# Tuning a minibinder against RecX

The target is the regulatory protein RecX from Fusibacter, or possibly one domain of it. The site is a largely helical surface that mixes hydrophobic and polar side chains, and the binder is a 77-residue miniprotein.

Target sequence: MDMNKEEEKWLNYALYLLSFRMRTEHELIEKFNSKQVEETVQQLVLSFLKSQKLVDDQFYAESYIESHASKYGAYRMKQTLARKGVSKAHIESAFEALEASIDPYEDAKVILKKKMDGMSIDFEKLKEDYVYKRKIQQKLSQFLAYRGFSLDVIKSVLSELLAQEFFNEE

Starting binder: EDEEEEGEEDSGSVAKQAIRLLENQIKRHIKRKGTDLSPEVEAAIERIHDRLVKRGGKLSAKEIAELLAEALNLLNQ

In the starting model, binder helix 1 lies along the target from Asn12 to Phe20, helix 3 meets target Glu8, Phe48, Gln52 and Leu54, and an acidic N-terminal loop reaches toward basic target residues. All structures and effects on binding here are computed estimates, not measurements.

Each variant is built on the current lead, the best design so far, and compared with it. Changed residues always belong to the binder, and the partners they touch belong to the target.

## S13Q + A69D

Ser13 in helix 1 grazes target Asn12, while Ala69 in helix 3 rests on Gln52 and Leu54. The pair is predicted to impair binding severely. No reliable pose emerges. A carboxylate against a leucine could be costly, but the two changes cannot be separated.

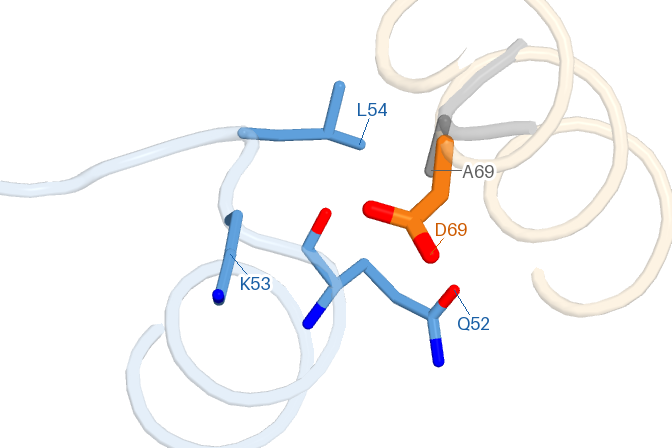
A69D laid onto the earlier pose near Gln52, Lys53 and Leu54, with the old side chain gray, the new one orange and target residues blue. Throughout, dashed lines are the polar contacts of just the one model drawn; the discussion ignores those that don't recur across predictions.

## E4T + L21K + K62R

Loop residue Glu4 contacts target Phe20 and makes a backbone hydrogen bond with Tyr16. Leu21 in helix 1 touches Leu18 and Ser19, and Lys62 in helix 3 touches Phe48. Predicted binding is weaker. Thr4 has no stable partner, Lys21 hydrogen-bonds to the Leu18 backbone, and Arg62 adds Met1. Trading leucine for a charge beside a hydrophobic residue may be part of the cost.

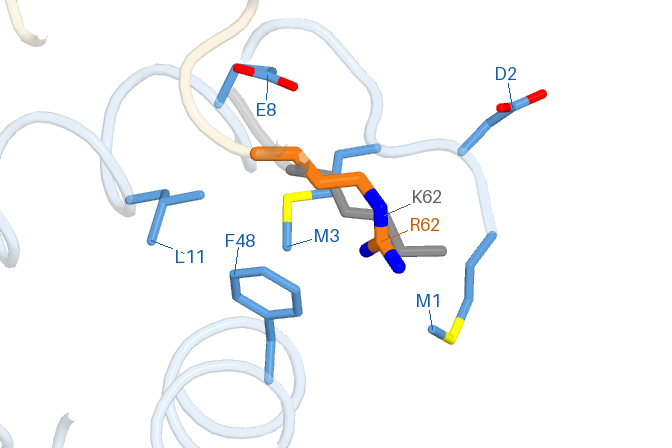
K62R with target Met1, Met3, Leu11 and Phe48.

## E1Y + Q17V + S60Y

Glu1 forms a salt bridge with target Arg21, Gln17 in helix 1 lies on Leu15 and Tyr16, and Ser60, just before helix 3, brushes Glu8. This variant is inferior by the score. Val17 keeps the same partners and Tyr60 finds Met1, but the salt bridge is gone, which may contribute.

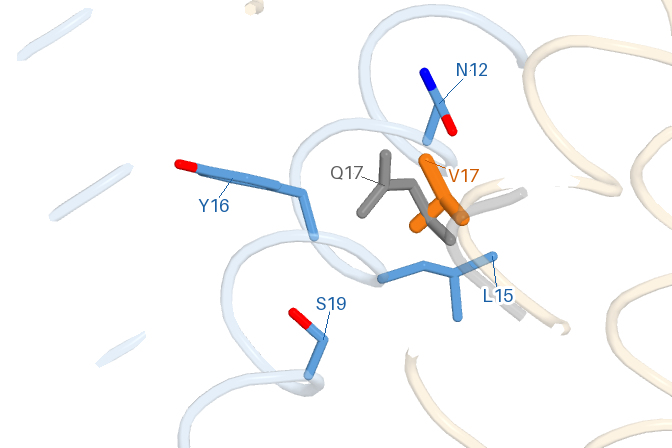
Q17V with target Asn12, Leu15, Tyr16 and Ser19.

## L72Y

Leu72 in helix 3 only skims target Leu54. Tyrosine here is predicted to weaken binding. The ring settles on Lys53, and binder Ala69 loses Leu54, suggesting that extra bulk disturbs the neighboring packing.

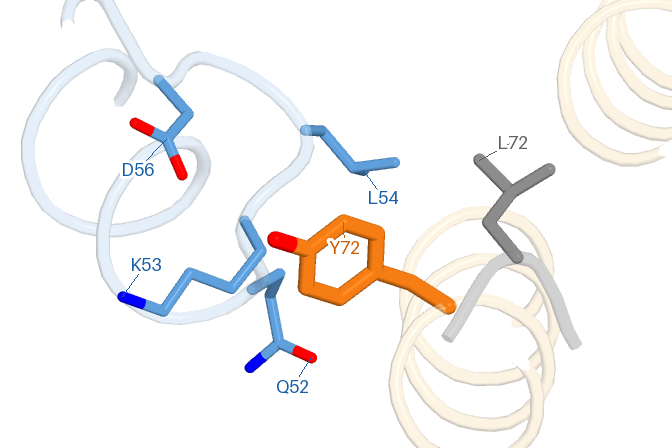
L72Y with target Gln52, Lys53, Leu54 and Asp56.

## K62V

Lys62 lies against target Phe48. Valine is predicted to improve binding, and this variant becomes the current lead. Val62 keeps Phe48 and adds Met3. A compact nonpolar side chain probably suits these greasy neighbors better than a long, charged lysine or arginine.

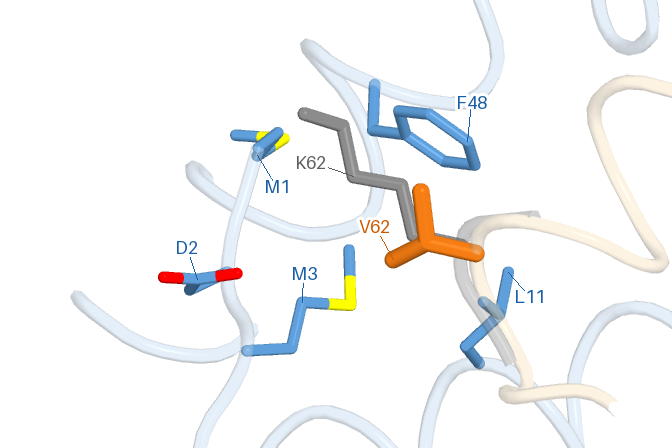
K62V with target Met1, Met3, Leu11 and Phe48.

## E8V + R28W

Binder Glu8, in the loop, now just brushes target Tyr16, and Arg28 in helix 1 hydrogen-bonds to the Phe20 backbone. Predicted binding is about the same, so the lead stands. Val8 packs against Tyr16 and Trp28 against Phe20 and Arg21, perhaps only offsetting the lost hydrogen bond.

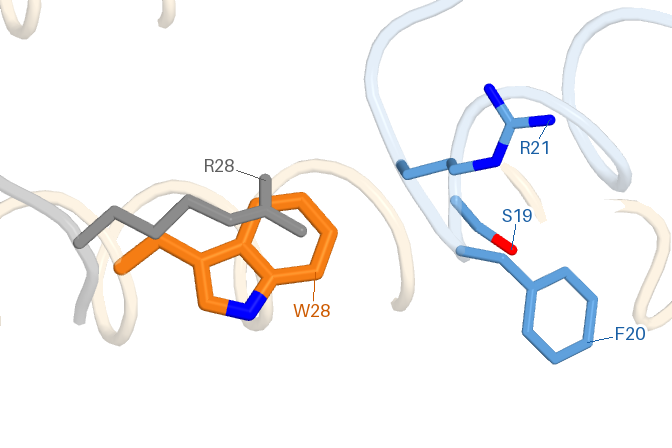
R28W with target Ser19, Phe20 and Arg21.

## E5L + Q17S + R20E

Glu5 touches target Tyr13 and Leu17, Gln17 touches Leu15 and Tyr16, and Arg20 in helix 1 touches Ser19. The score hardly moves, and the changes are not kept. The binder repositions, with Leu5 on Tyr13 and Tyr16, Ser17 on Leu15, and Glu20 almost clear of Ser19. The original side chains appear dispensable, although opposing effects could cancel.

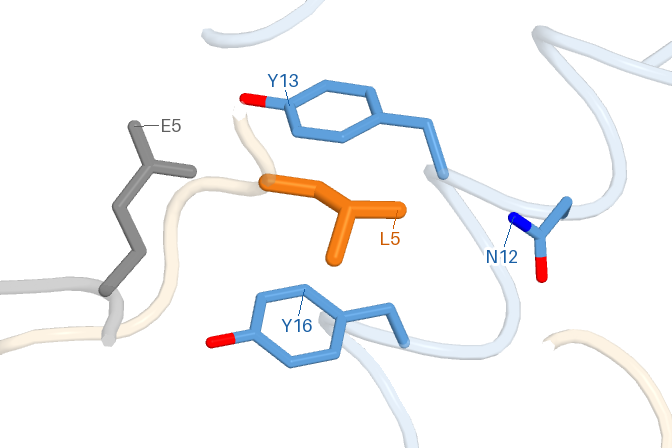
E5L near target Asn12, Tyr13 and Tyr16, with the old binder laid onto the new pose.

## S11Q + L21Q

Ser11 in helix 1 grazes target Tyr16, and Leu21 sits on Leu18 and Ser19. Two glutamines are predicted to impair binding. Gln11 skims Asn12 and Gln21 keeps both partners, but binder Gln17 loses Leu15 and Arg20 loses its packing on Ser19. Helix 1 may sit less snugly.

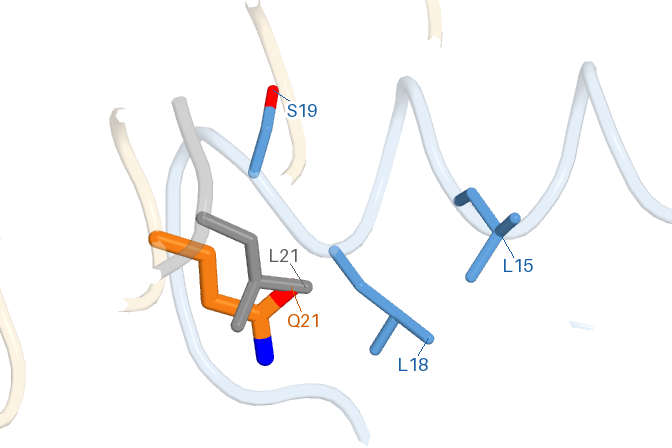
L21Q with target Leu15, Leu18 and Ser19.

## E9D + V14I + L21M

Loop residue Glu9 has no lasting partner, Val14 in helix 1 packs and makes a backbone hydrogen bond with target Asn12, and Leu21 meets Leu18 and Ser19. These conservative changes are inferior by the score. Asp9 stays free, Met21 keeps its partners, Ile14 lacks the hydrogen bond, and binder Gln17 loses Leu15. Shape may matter along this helix as much as hydrophobicity.

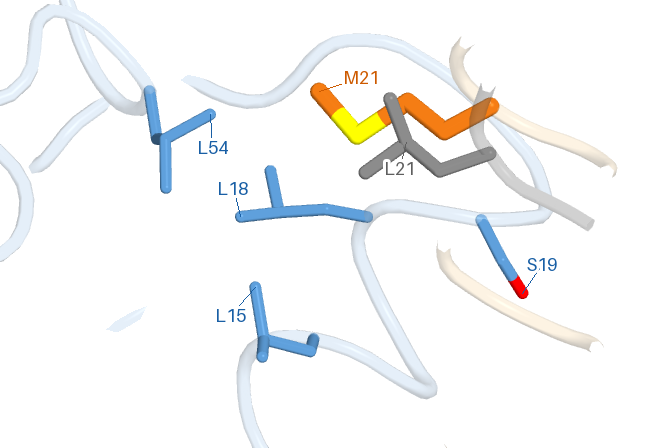
L21M with target Leu15, Leu18, Ser19 and Leu54.

## E66D

Binder Glu66 in helix 3 leans on target Phe48. Shortening it is predicted to weaken binding. Asp66 hydrogen-bonds to Gln52 instead, and binder Ala69 loses Leu54. Glutamate's extra methylene probably supplies packing that an exposed hydrogen bond cannot replace.

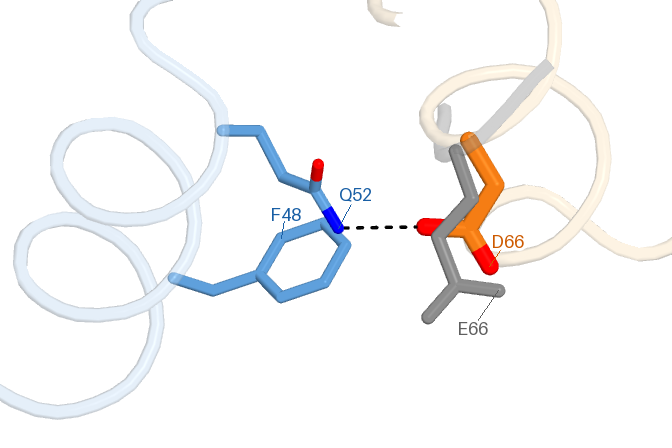
E66D with target Phe48 and Gln52.

## E6I + E8M + A69H

Glu6 has no stable partner, binder Glu8 skims target Tyr16, and Ala69 rests on Gln52 and Leu54. Predicted binding is weaker. Neither new loop residue holds the target, while His69 hydrogen-bonds to the Gln52 backbone and swaps Leu54 for Lys53. The pose shifts, bringing binder Arg32 to target Phe59 and Glu62 but taking Gln17 off Leu15. Histidine may be too large here.

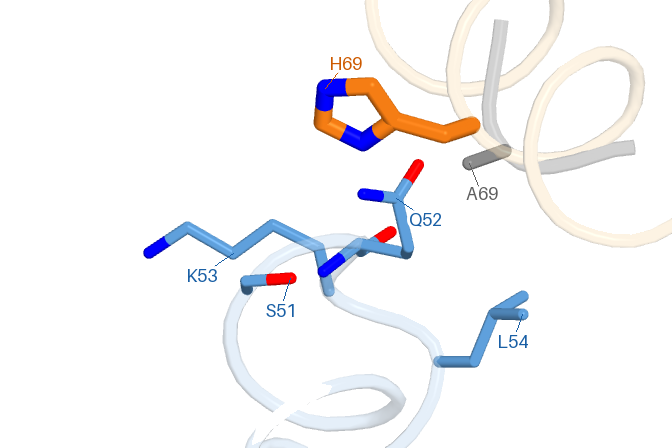
A69H with target Ser51, Gln52, Lys53 and Leu54.

## E3M + E5N

In the loop, Glu3 grazes target Lys31 and Glu5 contacts Tyr13 and Leu17. Predicted binding is essentially unchanged, and the lead stays. Met3 brushes Tyr16 and Asn5 has no lasting partner, implying that this stretch contributes little.

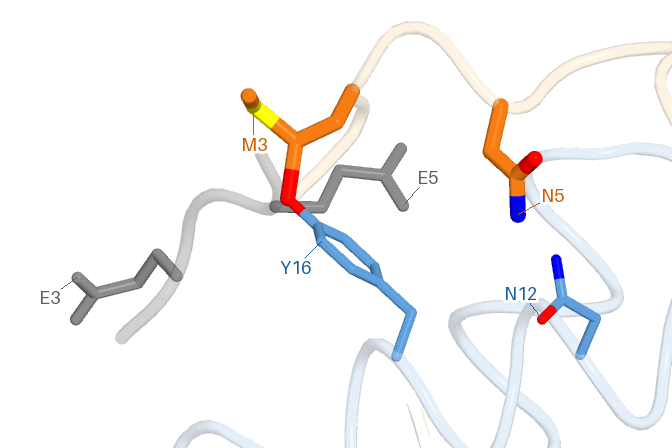
E3M and E5N near target Asn12 and Tyr16, with the old binder laid onto the new pose.

## E5D + R20I + L68K

Glu5 touches target Tyr13 and Leu17, Arg20 touches Ser19, and Leu68 in helix 3 packs against Leu54. This variant is far inferior by the score. It yields no dependable pose. Since positions 5 and 20 have tolerated other substitutions, a charge against Leu54 is the likeliest cause, though it is not tested alone.

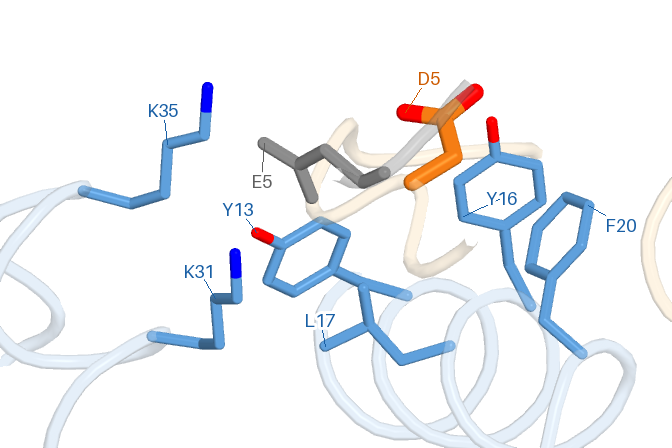
E5D laid onto the earlier pose near target Tyr13, Tyr16, Leu17 and Lys35.

## Q17S + R28Y + A69G

Gln17 lies on target Leu15 and Tyr16, Arg28 bonds to the Phe20 backbone, and Ala69 meets Gln52 and Leu54. Together the changes are predicted to strengthen binding, and all three enter the current lead. Ser17 and Gly69 touch the target only lightly, and Tyr28 has no stable partner. The gains appear elsewhere: in a shifted pose, binder Leu21 and Leu72 pack against Leu54, and Arg32 reaches target Glu66. Smaller side chains may let the helices settle differently, but no single change can take the credit.

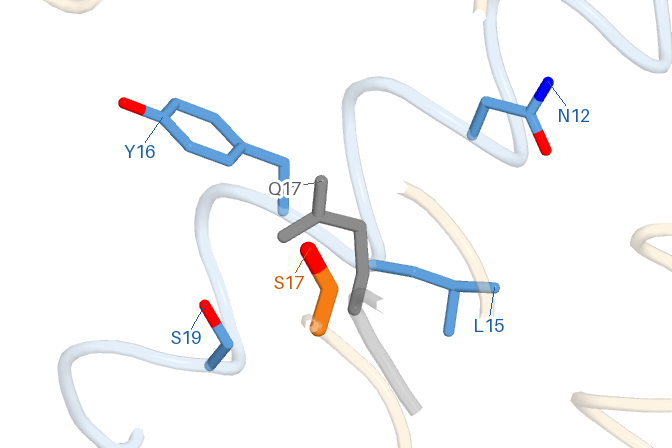
Q17S with target Asn12, Leu15, Tyr16 and Ser19.

## V14K + R32L

In helix 1, Val14 touches target Asn12, and Arg32 forms salt bridges with target Glu62 and Glu66. Predicted binding is stronger, making this the current lead. Lys14 stays on Asn12, while Leu32 packs against Phe59 and both glutamates. Binder His29 also reaches Phe59, Tyr28 hydrogen-bonds to the Met22 backbone, and Leu21 gains Leu15. Covering Phe59 may be worth more than exposed salt bridges, although Lys14 could contribute.

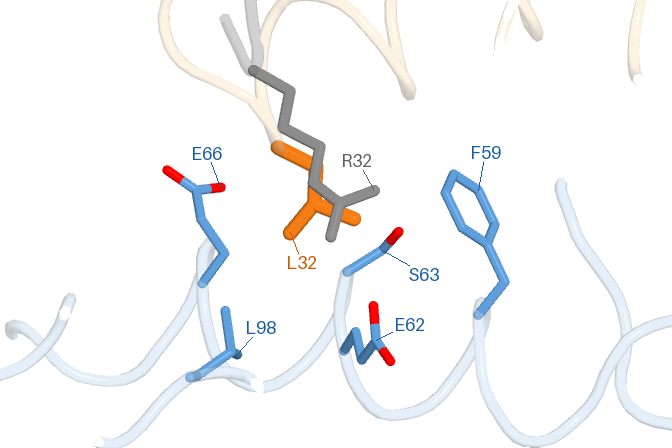
R32L with target Phe59, Glu62, Ser63 and Glu66.

## L68F

Leu68 packs against target Leu54. Phenylalanine is predicted to impair binding. It keeps Leu54, but despite some new contacts along helix 3, binder Lys14 loses Asn12, Leu21 loses Leu15 and Val62 loses Glu8. The larger ring may wedge helix 1 away from the target.

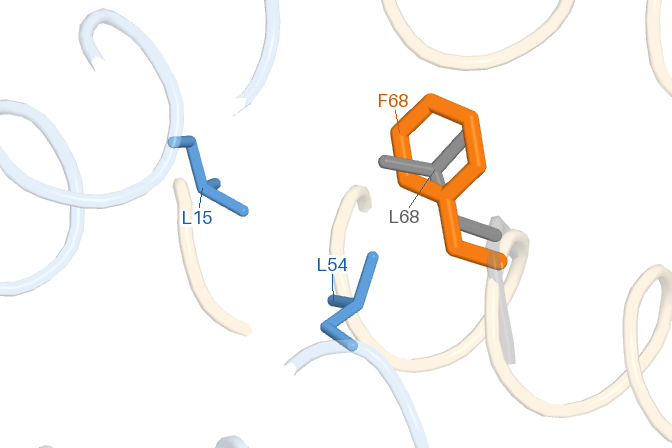
L68F with target Leu15 and Leu54.

## Y28I + A61H

Tyr28 contacts target Met22 and Phe59 and bonds to the Met22 backbone, while Ala61 in helix 3 rests on Leu11 and Asn12. The variant scores about level with the lead and is set aside. Ile28 keeps the packing without the hydrogen bond, and His61 adds a hydrogen bond to Asn12. Binder Lys14, Leu21 and Lys31 lose contacts, so gains and losses may balance.

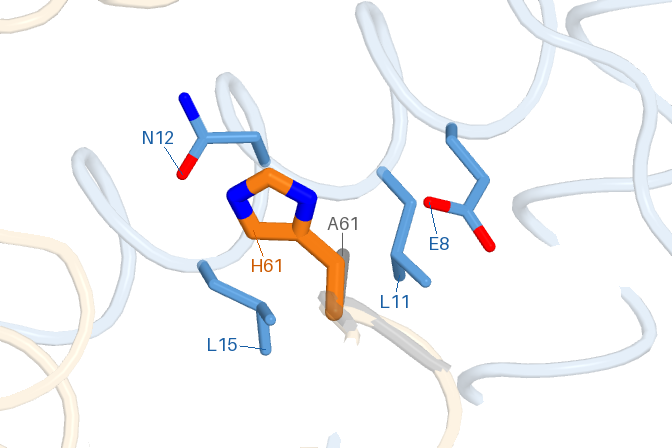
A61H with target Glu8, Leu11, Asn12 and Leu15.

## R20Q

Arg20 hydrogen-bonds to the side chain and backbone of target Ser19 and packs against Ser19 and Phe20. Glutamine leaves predicted binding much as it was and is not adopted. Only the Ser19 packing remains, so those hydrogen bonds probably add little over bonding to water.

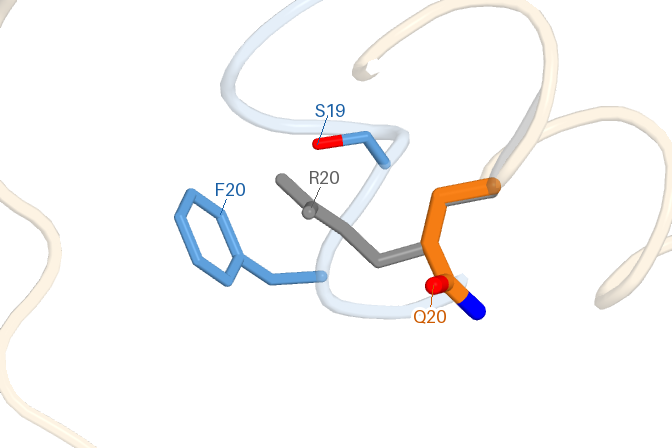
R20Q with target Ser19 and Phe20.

## The resulting design

The best design carries V14K + Q17S + R28Y + R32L + K62V + A69G. It is far superior to the start by the score, and its interface is modelled with confidence.

Final binder: EDEEEEGEEDSGSKAKSAIRLLENQIKYHIKLKGTDLSPEVEAAIERIHDRLVKRGGKLSAVEIAELLGEALNLLNQ

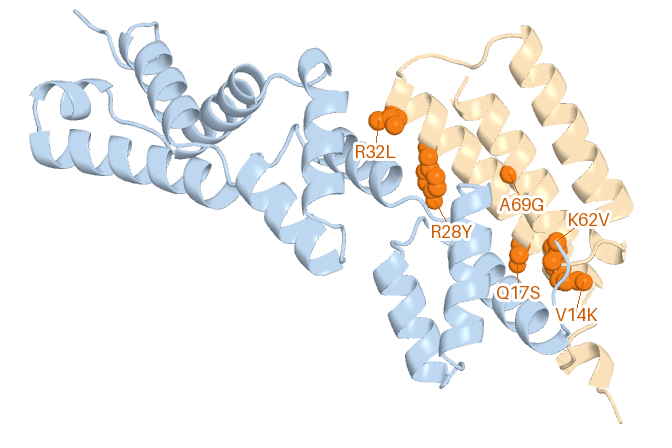
The final complex, with the target pale blue, the binder pale orange and side chains that differ from the start as orange spheres.

## What RecX wants from a binder

The predictions favor closely fitted nonpolar contacts in three areas. Near target Met1, Met3, Leu11 and Phe48, they favor a compact hydrophobe at binder position 62, the only gain traced to a single change. Ala61 and Ala65 pack alongside it, and binder Glu66 is preferred over aspartate against Phe48.

Around target Leu15, Leu18 and Leu54, they favor leucines at binder positions 21, 68 and 72. Every variant replacing Leu21 scores lower, though always with other changes, and an aromatic ring alone at 68 or 72 weakens predicted binding. Small residues at 17 and 69 accompany the better pose.

Over target Met22 and Phe59, the models favor a hydrophobic side chain at binder position 28 and leucine at 32, with His29 alongside. The N-terminal loop makes no stable contact in the final model, and the hydrogen bonds of Arg20 appear optional.

The predictions argue against charge or added bulk near target Leu54, and against giving up close packing merely to gain a hydrogen bond.